# Mutating a nanobody against a LexA family regulator

The target is a LexA family transcriptional regulator from Paracoccaceae.

Target sequence: MKIDIKSALEKRNMSQQQLADAIDVGKGYLSEIVNGKKKPSFDVLVRILEALDADISEIATTRPPIAVPGYAGAGDEVSLVDDYTKGNGMYKIQCPPQISPKGIVAVEIRGDSMEPAYSSGDIVLFSRDTHDGVPTEAIGRKVIAETSDGMIWLKYMKEGTEAGTFSLLSLNPTGRNLHNVHLKWAAPVRFHIPKDLVNKQ

Starting nanobody, numbered sequentially: QVQLVESGGGLVQAGGSLRLSCAASGSTSGIYRMGWYRQAPGKQRDFLAVIISEGGSNYADSVKGRFTISRDNAKNTAYLQMNSLKVEDTAVYYCAANDRSDPFFDYWGQGTQVTVSS

Backbone model:
């Protein structure tokens, strides 16, 4: 979390010198806090908030947005489509407060082939902070997974009947299943955002 | 940085064939996945085919049996052989690539027009 004191000062037509005087600190020290070069002690932060008559929520920096670099369409196939600038995706969304934005990937649901689980325009989030491979926690969950042929899927995953294999089951009951496939990696779906709650940035 | 250039597009009669090429240049040593997408006017970009450096490949259901992806790792070039072309295959065709560290296609070509006439 980053602290943005500069905007709070501008809103109040208050200088850094005036704030420094009000909280009894040196202007140089306050300048370093305002510019993000130092973090205030808890005591100094409380005095800043009191002098500004502000809630911590007013000066907390917004969380970084997350990119939506892909979509899931017909057959639960995931197309990871990015623009020419790595990390921008098709667009960016506000990260839900429950989810750390670090290492999170978002996928847009397109069409109705994943009903009733997901509707068109919904977003699902998964983590790329895990290493290659298939974590045991992904078994029995909805996952994004890459099969050994380079396809990426959004499926319900279970262990296969053969050693070292997995089965990827369609989220739609009438959809296509993949049985006893080898996976390069799998990541559990961590969060689902209905389309009416998606905040594009 | 990697640059991708598509070639081989053009006008072809229905039932005909075309072969598209995608040449990668620049810092190409880490290229892992290469793929083909297309976008028809007024439609979203559709996945067609993907191939990885180890040779594994796959296809969208809509083009299985008609399109074949291949690559020459020494030339950092991917190919899309398109047979039995239909009018609905008319689109701008895009090549894409990524490196091994990222499942996203990081690099995209400018696209090549394919027009299938009846």
């Amino acid at each position: 979390m980053k602290i943005d004191i500069k905007s709070a000062l501008e809103k109040r037509n208050m200088s850094q010198q005036q704030l420094a005087d009000a909280i009894d600190v040196g202007k140089g020290y306050l300048s370093e806090i305002v510019n993000g070069k130092k973090k205030p002690s808890f005591d100094v932060l409380v005095r800043i908030l009191e002098a500004l008559d502000a809630d911590i929520s007013e000066i907390a920096t917004t969380r970084p947005p997350i990119a939506v670099p892909g979509y899931a369409g017909a057959g639960d196939e995931v197309s990871l489509v990015d623009d020419y600038t790595k990390g921008n995706g098709m667009y960016k969304i506000q990260c839900p407060p429950q989810i750390s934005p670090k290492g999170i990937v978002a996928v847009e649901i397109r069409g109705d082939s994943m009903e009733p689980a997901y509707s068109s325009g919904d977003i699902v989030l998964f983590s790329r902070d895990t290493h290659d491979g298939v974590p045991t926690e992904a078994i029995g969950r909805k996952v994004i997974a890459e099969t050994s042929d380079g396809m990426i899927w959004l499926k319900y995953m279970k262990e296969g009947t053969e050693a070292g294999t997995f089965s990827l089951l369609s989220l739609n009951p009438t959809g296509r299943n993949l049985h006893n496939v080898h996976l390069k990696w799998a990541a559990p779906v961590r969060f689902h955002i209905p389309k009416d709650l998606v905040n594009k940035q | 940085q990697v640059q991708l250039v598509e070639s081989g597009g053009g006008l072809v009669q229905a039932g005909g064939s075309l072969r598209l090429s995608c040449a990668a240049s620049g810092s190409t040593s880490g290229i892992y996945r290469m793929g083909w997408y297309r976008q028809a006017p007024g439609k979203q970009r559709d996945f067609l085919a993907v191939i990885i450096s180890e040779g594994g490949s796959n296809y969208a259901d809509s083009v299985k049996g008609r399109f074949t992806i291949s690559r020459d790792n020494a030339k950092n070039t991917a190919y899309l052989q398109m047979n039995s072309l239909k009018v609905e295959d008319t689109a701008v065709y895009y090549c894409a690539a990524n490196d091994r560290s990222d499942p996203f296609f990081d690099y995209w070509g400018q696209g090549t027009q394919v027009t299938v006439s009846s």

Every structure here is computed, and every change in binding is a prediction rather than a measurement.

## CDR3 and CDR2

The first mutant changes P to D at position 103 and is predicted to weaken binding. This CDR3 proline rests against the target's L80 and W185, and with aspartate the complex cannot be modelled reliably. A charge probably suits those nonpolar neighbors poorly. The starting nanobody remains the current lead.

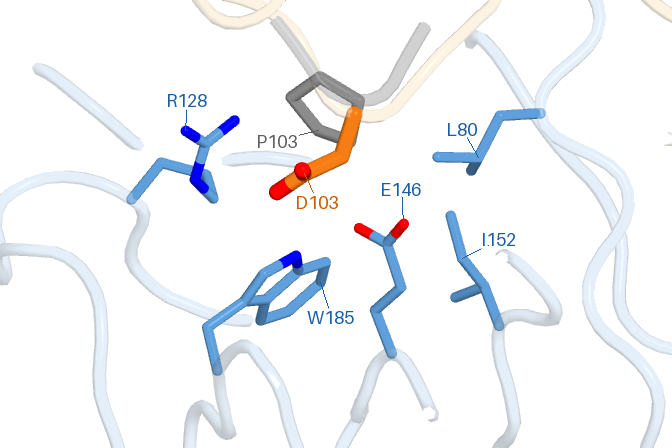
P103D overlaid on the earlier pose near target L80, R128 and W185, with the old side chain gray, the new one orange and target residues blue. Each close-up shows one of several predicted models, with close polar atoms joined by dashes; some don't hold up in repeat predictions, and the text doesn't count them.

Changing V to A at position 50 and S to T at position 57 is also predicted to be deleterious. Both CDR2 residues originally graze the target's D149, and V50 also reaches G150 and M151. The mutant has no dependable pose, and such light contacts do not explain why.

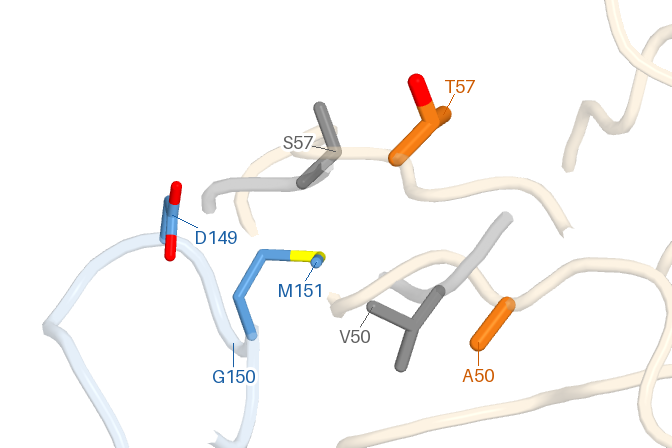
V50A and S57T beside target D149, G150 and M151.

Pairing S to T at position 57 with S to R at position 101 is predicted to impair binding. S101, in CDR3, has no stable contact to lose, and the mutant's placement is uncertain. Threonine appears in both of the last two mutants, but never alone, so its role is unresolved.

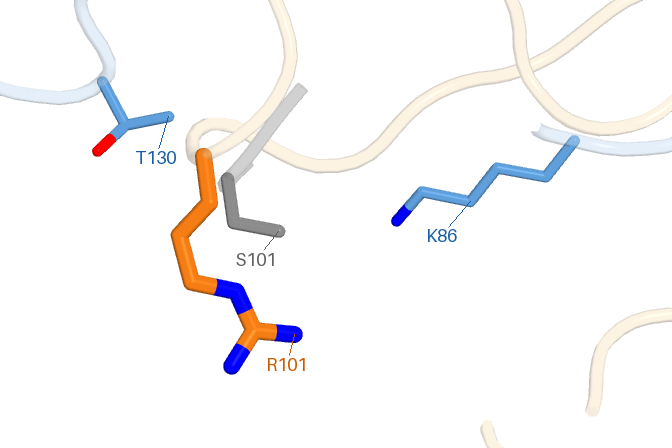
S101R with target K86 and T130.

## The aromatic contacts of CDR1 and CDR3

A mutant with Y to N at position 32 and F to L at position 104 is predicted to bind more weakly. In the current lead, Y32 hydrogen-bonds to the target's E146 and K184, while F104 lies against its P69, L80 and V105. No reliable pose emerges. The smaller replacements may lack the reach and surface of the rings.

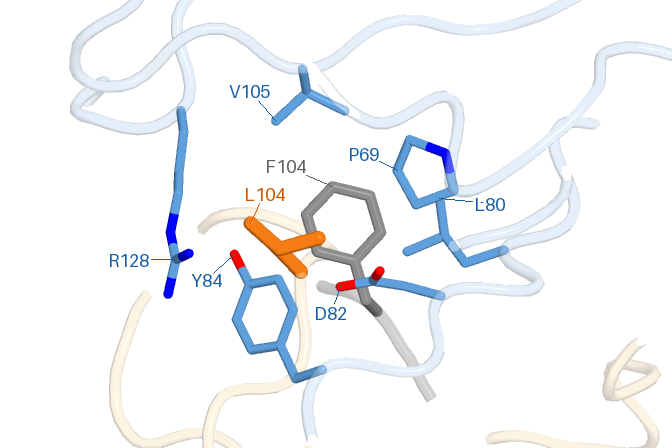
F104L among target P69, L80, V105 and R128.

## Around the target's D149

Next come N to Q at position 58 and D to E at position 106, together predicted to weaken binding. The nanobody's N58 hydrogen-bonds to target D149 and touches M151, while its D106 forms a salt bridge with target K86. Each mutation keeps the chemistry but adds a carbon, which may upset the fit; the resulting pose is uncertain.

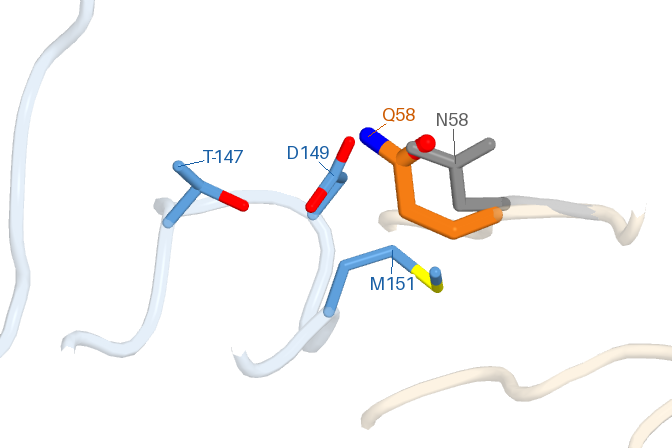
N58Q overlaid on the earlier pose near target T147, D149 and M151.

On its own, N to R at position 58 is predicted to be deleterious. Arginine might seem a natural partner for the target's acidic D149, yet the model cannot place this mutant with confidence. There may be too little room for so long a side chain.

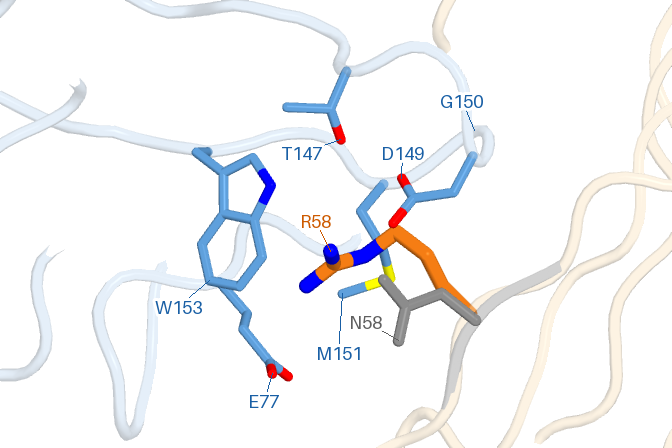
N58R overlaid on the earlier pose near target E77, D149 and M151.

With S to R at position 57 and D to W at position 99, binding is again predicted to weaken. S57 only brushes the target's D149, and D99 in CDR3 has no lasting contact. Both replacements add bulk, but without a trustworthy pose the cause stays open.

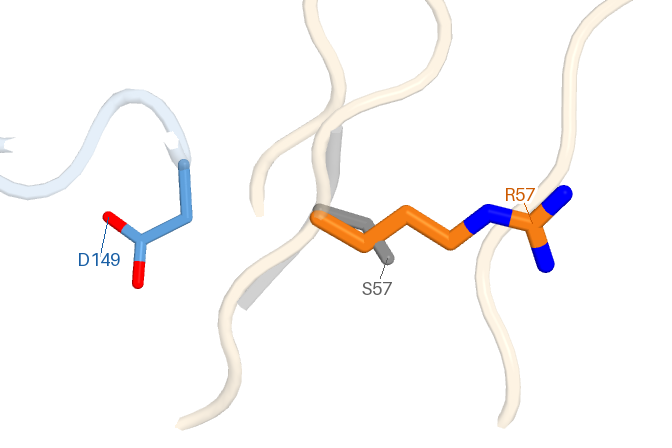
S57R overlaid on the earlier pose beside target D149.

Changing Y to P at position 59 is predicted to be roughly neutral. A glancing contact with the target's E77 disappears, and the nanobody's R33 gains a hydrogen bond to the backbone of target G150. The tyrosine seems to contribute little, and the current lead is unchanged.

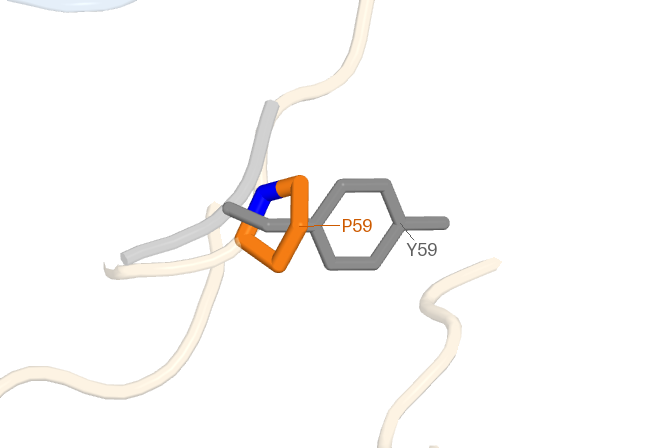
Y59P, with no target residue close enough to draw.

## CDR3 beside the target's Y84

The next mutant combines D to Y at position 102 with D to S at position 106, and is predicted to bind much more tightly. Where D102 only skimmed the target's R128, tyrosine packs against both R128 and Y84. S106 gives up the salt bridge to target K86 and rests on T85, but also removes a negative charge near target D82. Elsewhere, the nanobody's F105 settles against target L80, and its Y32 loses the hydrogen bond to K184.

Added aromatic packing and reduced repulsion are both plausible causes, and the two mutations cannot be separated. This mutant becomes the current lead.

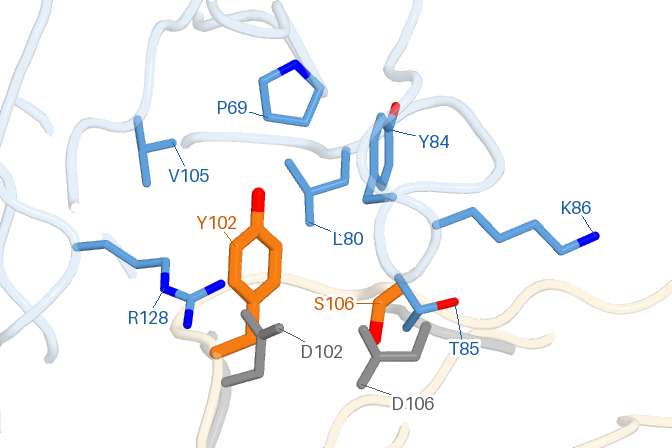
D102Y and D106S near target Y84, T85, K86 and R128.

## The CDR2 edge and the nonpolar patch

Replacing N with D at position 58 is predicted to impair binding. Aspartate still packs against the target's D149 and M151, but the hydrogen bond to D149 gives way to two neighboring negative charges. That repulsion likely outweighs a hydrogen bond gained between the nanobody's W108 and the backbone of target D82.

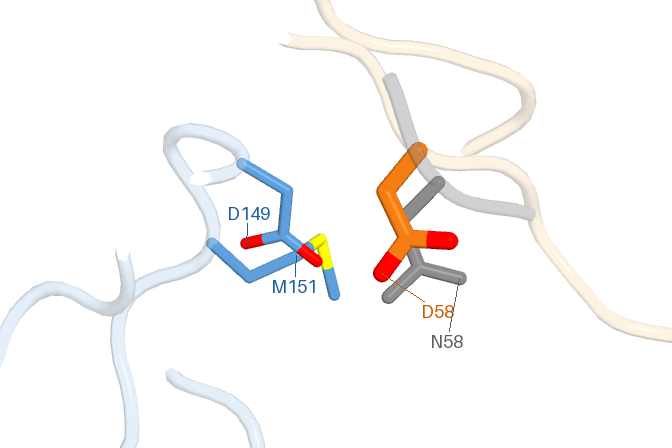
N58D beside target D149 and M151.

Y to N at position 32, this time with F to Y at position 104, is predicted to weaken binding severely. In the current lead, Y32 hydrogen-bonds to target E146, and F104 sits among the target's V78, L80, V105, F126 and I152. The mutant has no reliable pose. A hydroxyl may be unwelcome in that greasy patch, though losing Y32 could explain both this result and the earlier one with leucine.

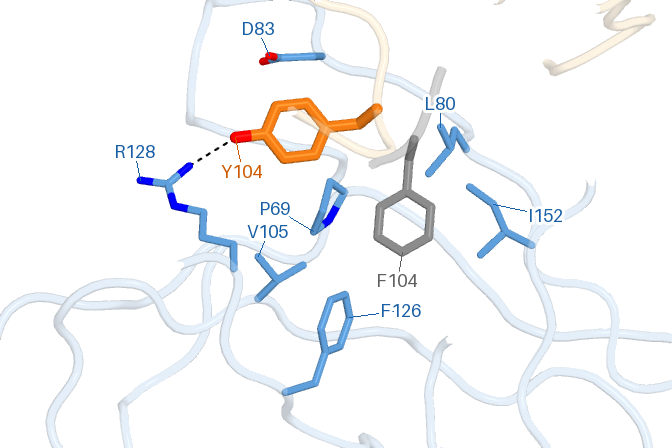
F104Y among target L80, V105, F126 and I152.

## CDR2 along the target's S148 and D149

Changing I to V at position 52 and G to N at position 56 is predicted to strengthen binding. Valine, like isoleucine, only grazes the target around S148 and G150, while asparagine turns a faint contact with D149 into real packing. The predicted gain comes despite losing the salt bridge from nanobody E54 to target K184 and the packing of F105 on target L80. Both mutations enter the current lead.

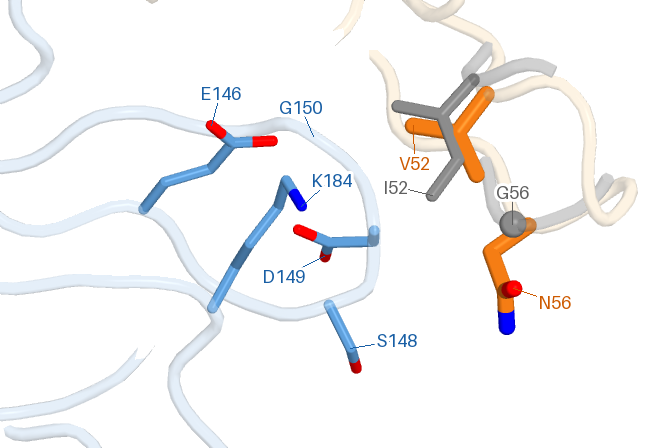
I52V and G56N near target S148, D149, G150 and K184.

A mutant with V back to I at position 52 and F to H at position 105 is predicted to bind far more weakly. Isoleucine adds only a light touch on target K184. Histidine trades slight contacts with the target's L80 and D82 for packing on Y84 and R128, plus a hydrogen bond to R128. These contacts look favorable and do not explain the outcome.

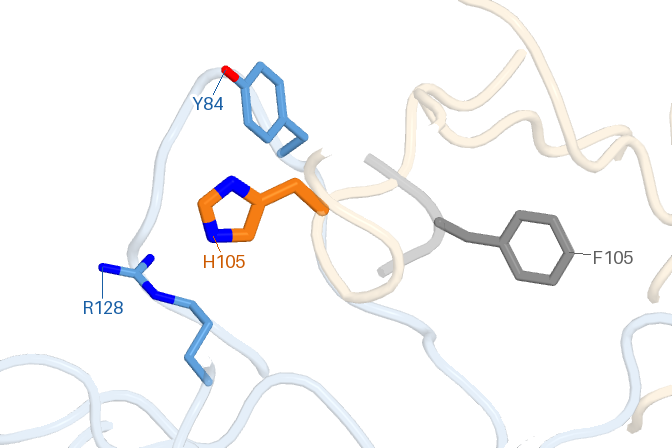
F105H near target Y84 and R128, with the old binder overlaid on the new pose.

Reverting N to G at position 56 is predicted to be deleterious. Without a side chain, this position once more hardly reaches the target's D149. Because the mutation stands alone, it supports a contribution from N56 itself, probably through that packing.

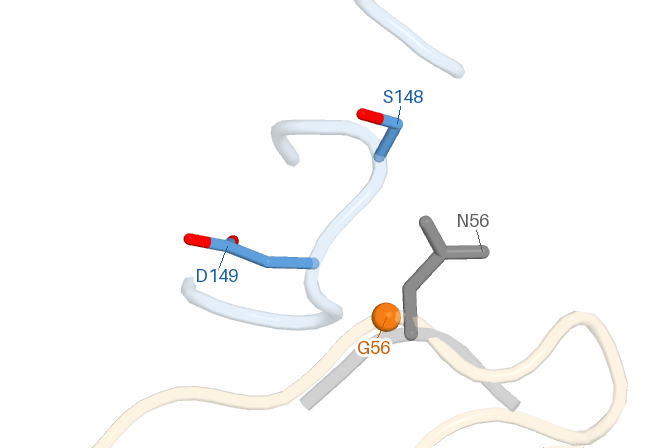
N56G beside target S148 and D149.

## CDR2 against the target's M151

Combining N to W at position 58 with F to L at position 105 is predicted to impair binding greatly. Tryptophan covers the target's D149, G150 and M151 but lacks asparagine's hydrogen bond, and L105 forms backbone hydrogen bonds with target L80 and D82. The nanobody shifts, gaining polar contacts through Y32, R33 and Y102 while F47 and V50 lose their packing on target M151. The large ring may push them away, although leucine could share responsibility.

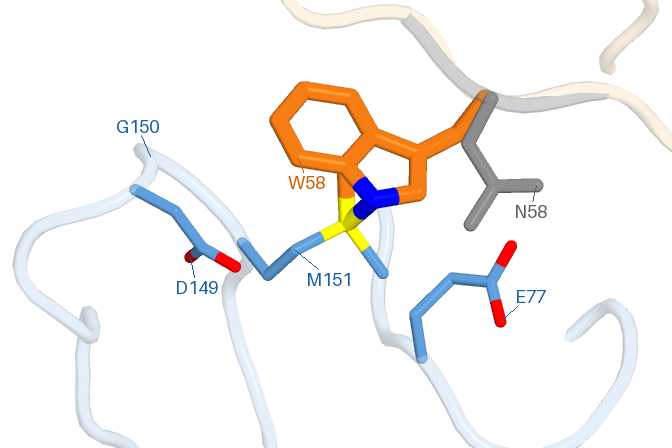
N58W near target D149, G150 and M151, with the old binder overlaid on the new pose.

Changing N to G at position 58 is predicted to improve binding. Glycine gives up the hydrogen bond to target D149 and only brushes D149 and M151, and the nanobody's R33 stops packing on target I152. Lost contacts do not explain a gain. Still, every mutant with a longer or charged residue here fared worse, so this spot may be cramped, or may benefit from glycine's flexible backbone. The mutation joins the current lead.

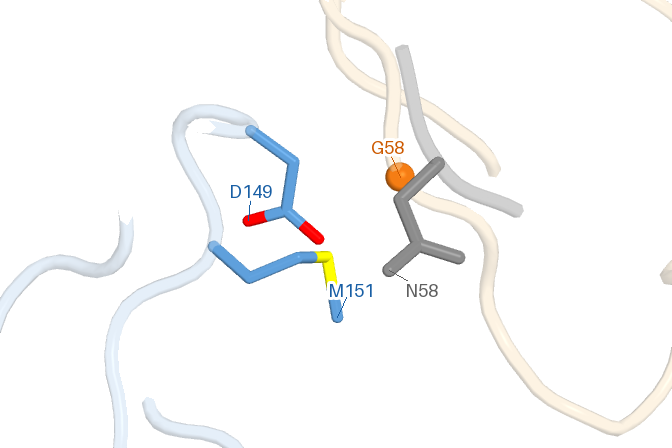
N58G beside target D149 and M151.

## What this target wants

The best design carries I52V, G56N, N58G, D102Y and D106S. It is predicted to bind much more tightly than the starting nanobody, with moderate confidence in the modelled interface.

Final sequence: QVQLVESGGGLVQAGGSLRLSCAASGSTSGIYRMGWYRQAPGKQRDFLAVIVSEGNSGYADSVKGRFTISRDNAKNTAYLQMNSLKVEDTAVYYCAANDRSYPFFSYWGQGTQVTVSS

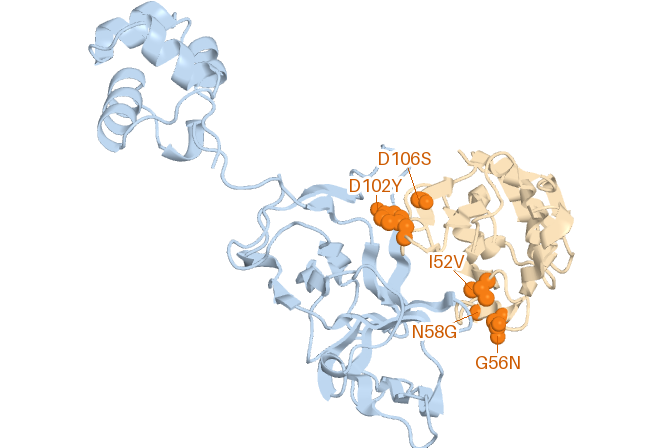
The final complex, with the target pale blue, the nanobody pale orange and the mutated side chains as orange spheres.

The predictions favor a nonpolar core from CDR3, with P103 against the target's R128 and W185, and F104 against its P69, L80 and V105. Beside them, the nanobody's F105 and W108 hydrogen-bond to the target strand spanning L80 to D82. Its Y37 and W108 cover target V81, while F47 and V50 cover M151. Polar contacts add support: nanobody Y32 to target E146, R33 to G150, Q44 to R110 and R45 to Y71.

Near the target's D149, the predictions favor asparagine at 56 and glycine at 58, with valine at 52 carried along but never tested alone. Tyrosine at 102 and serine at 106 give a large predicted gain as a pair, although neither keeps a clear contact in the final model.

They argue against aspartate at 103, and against long or charged side chains at 58. Replacing the aromatic residue at 32, 104 or 105 also accompanies weaker predicted binding, though always alongside another mutation, so keeping all three is the cautious choice.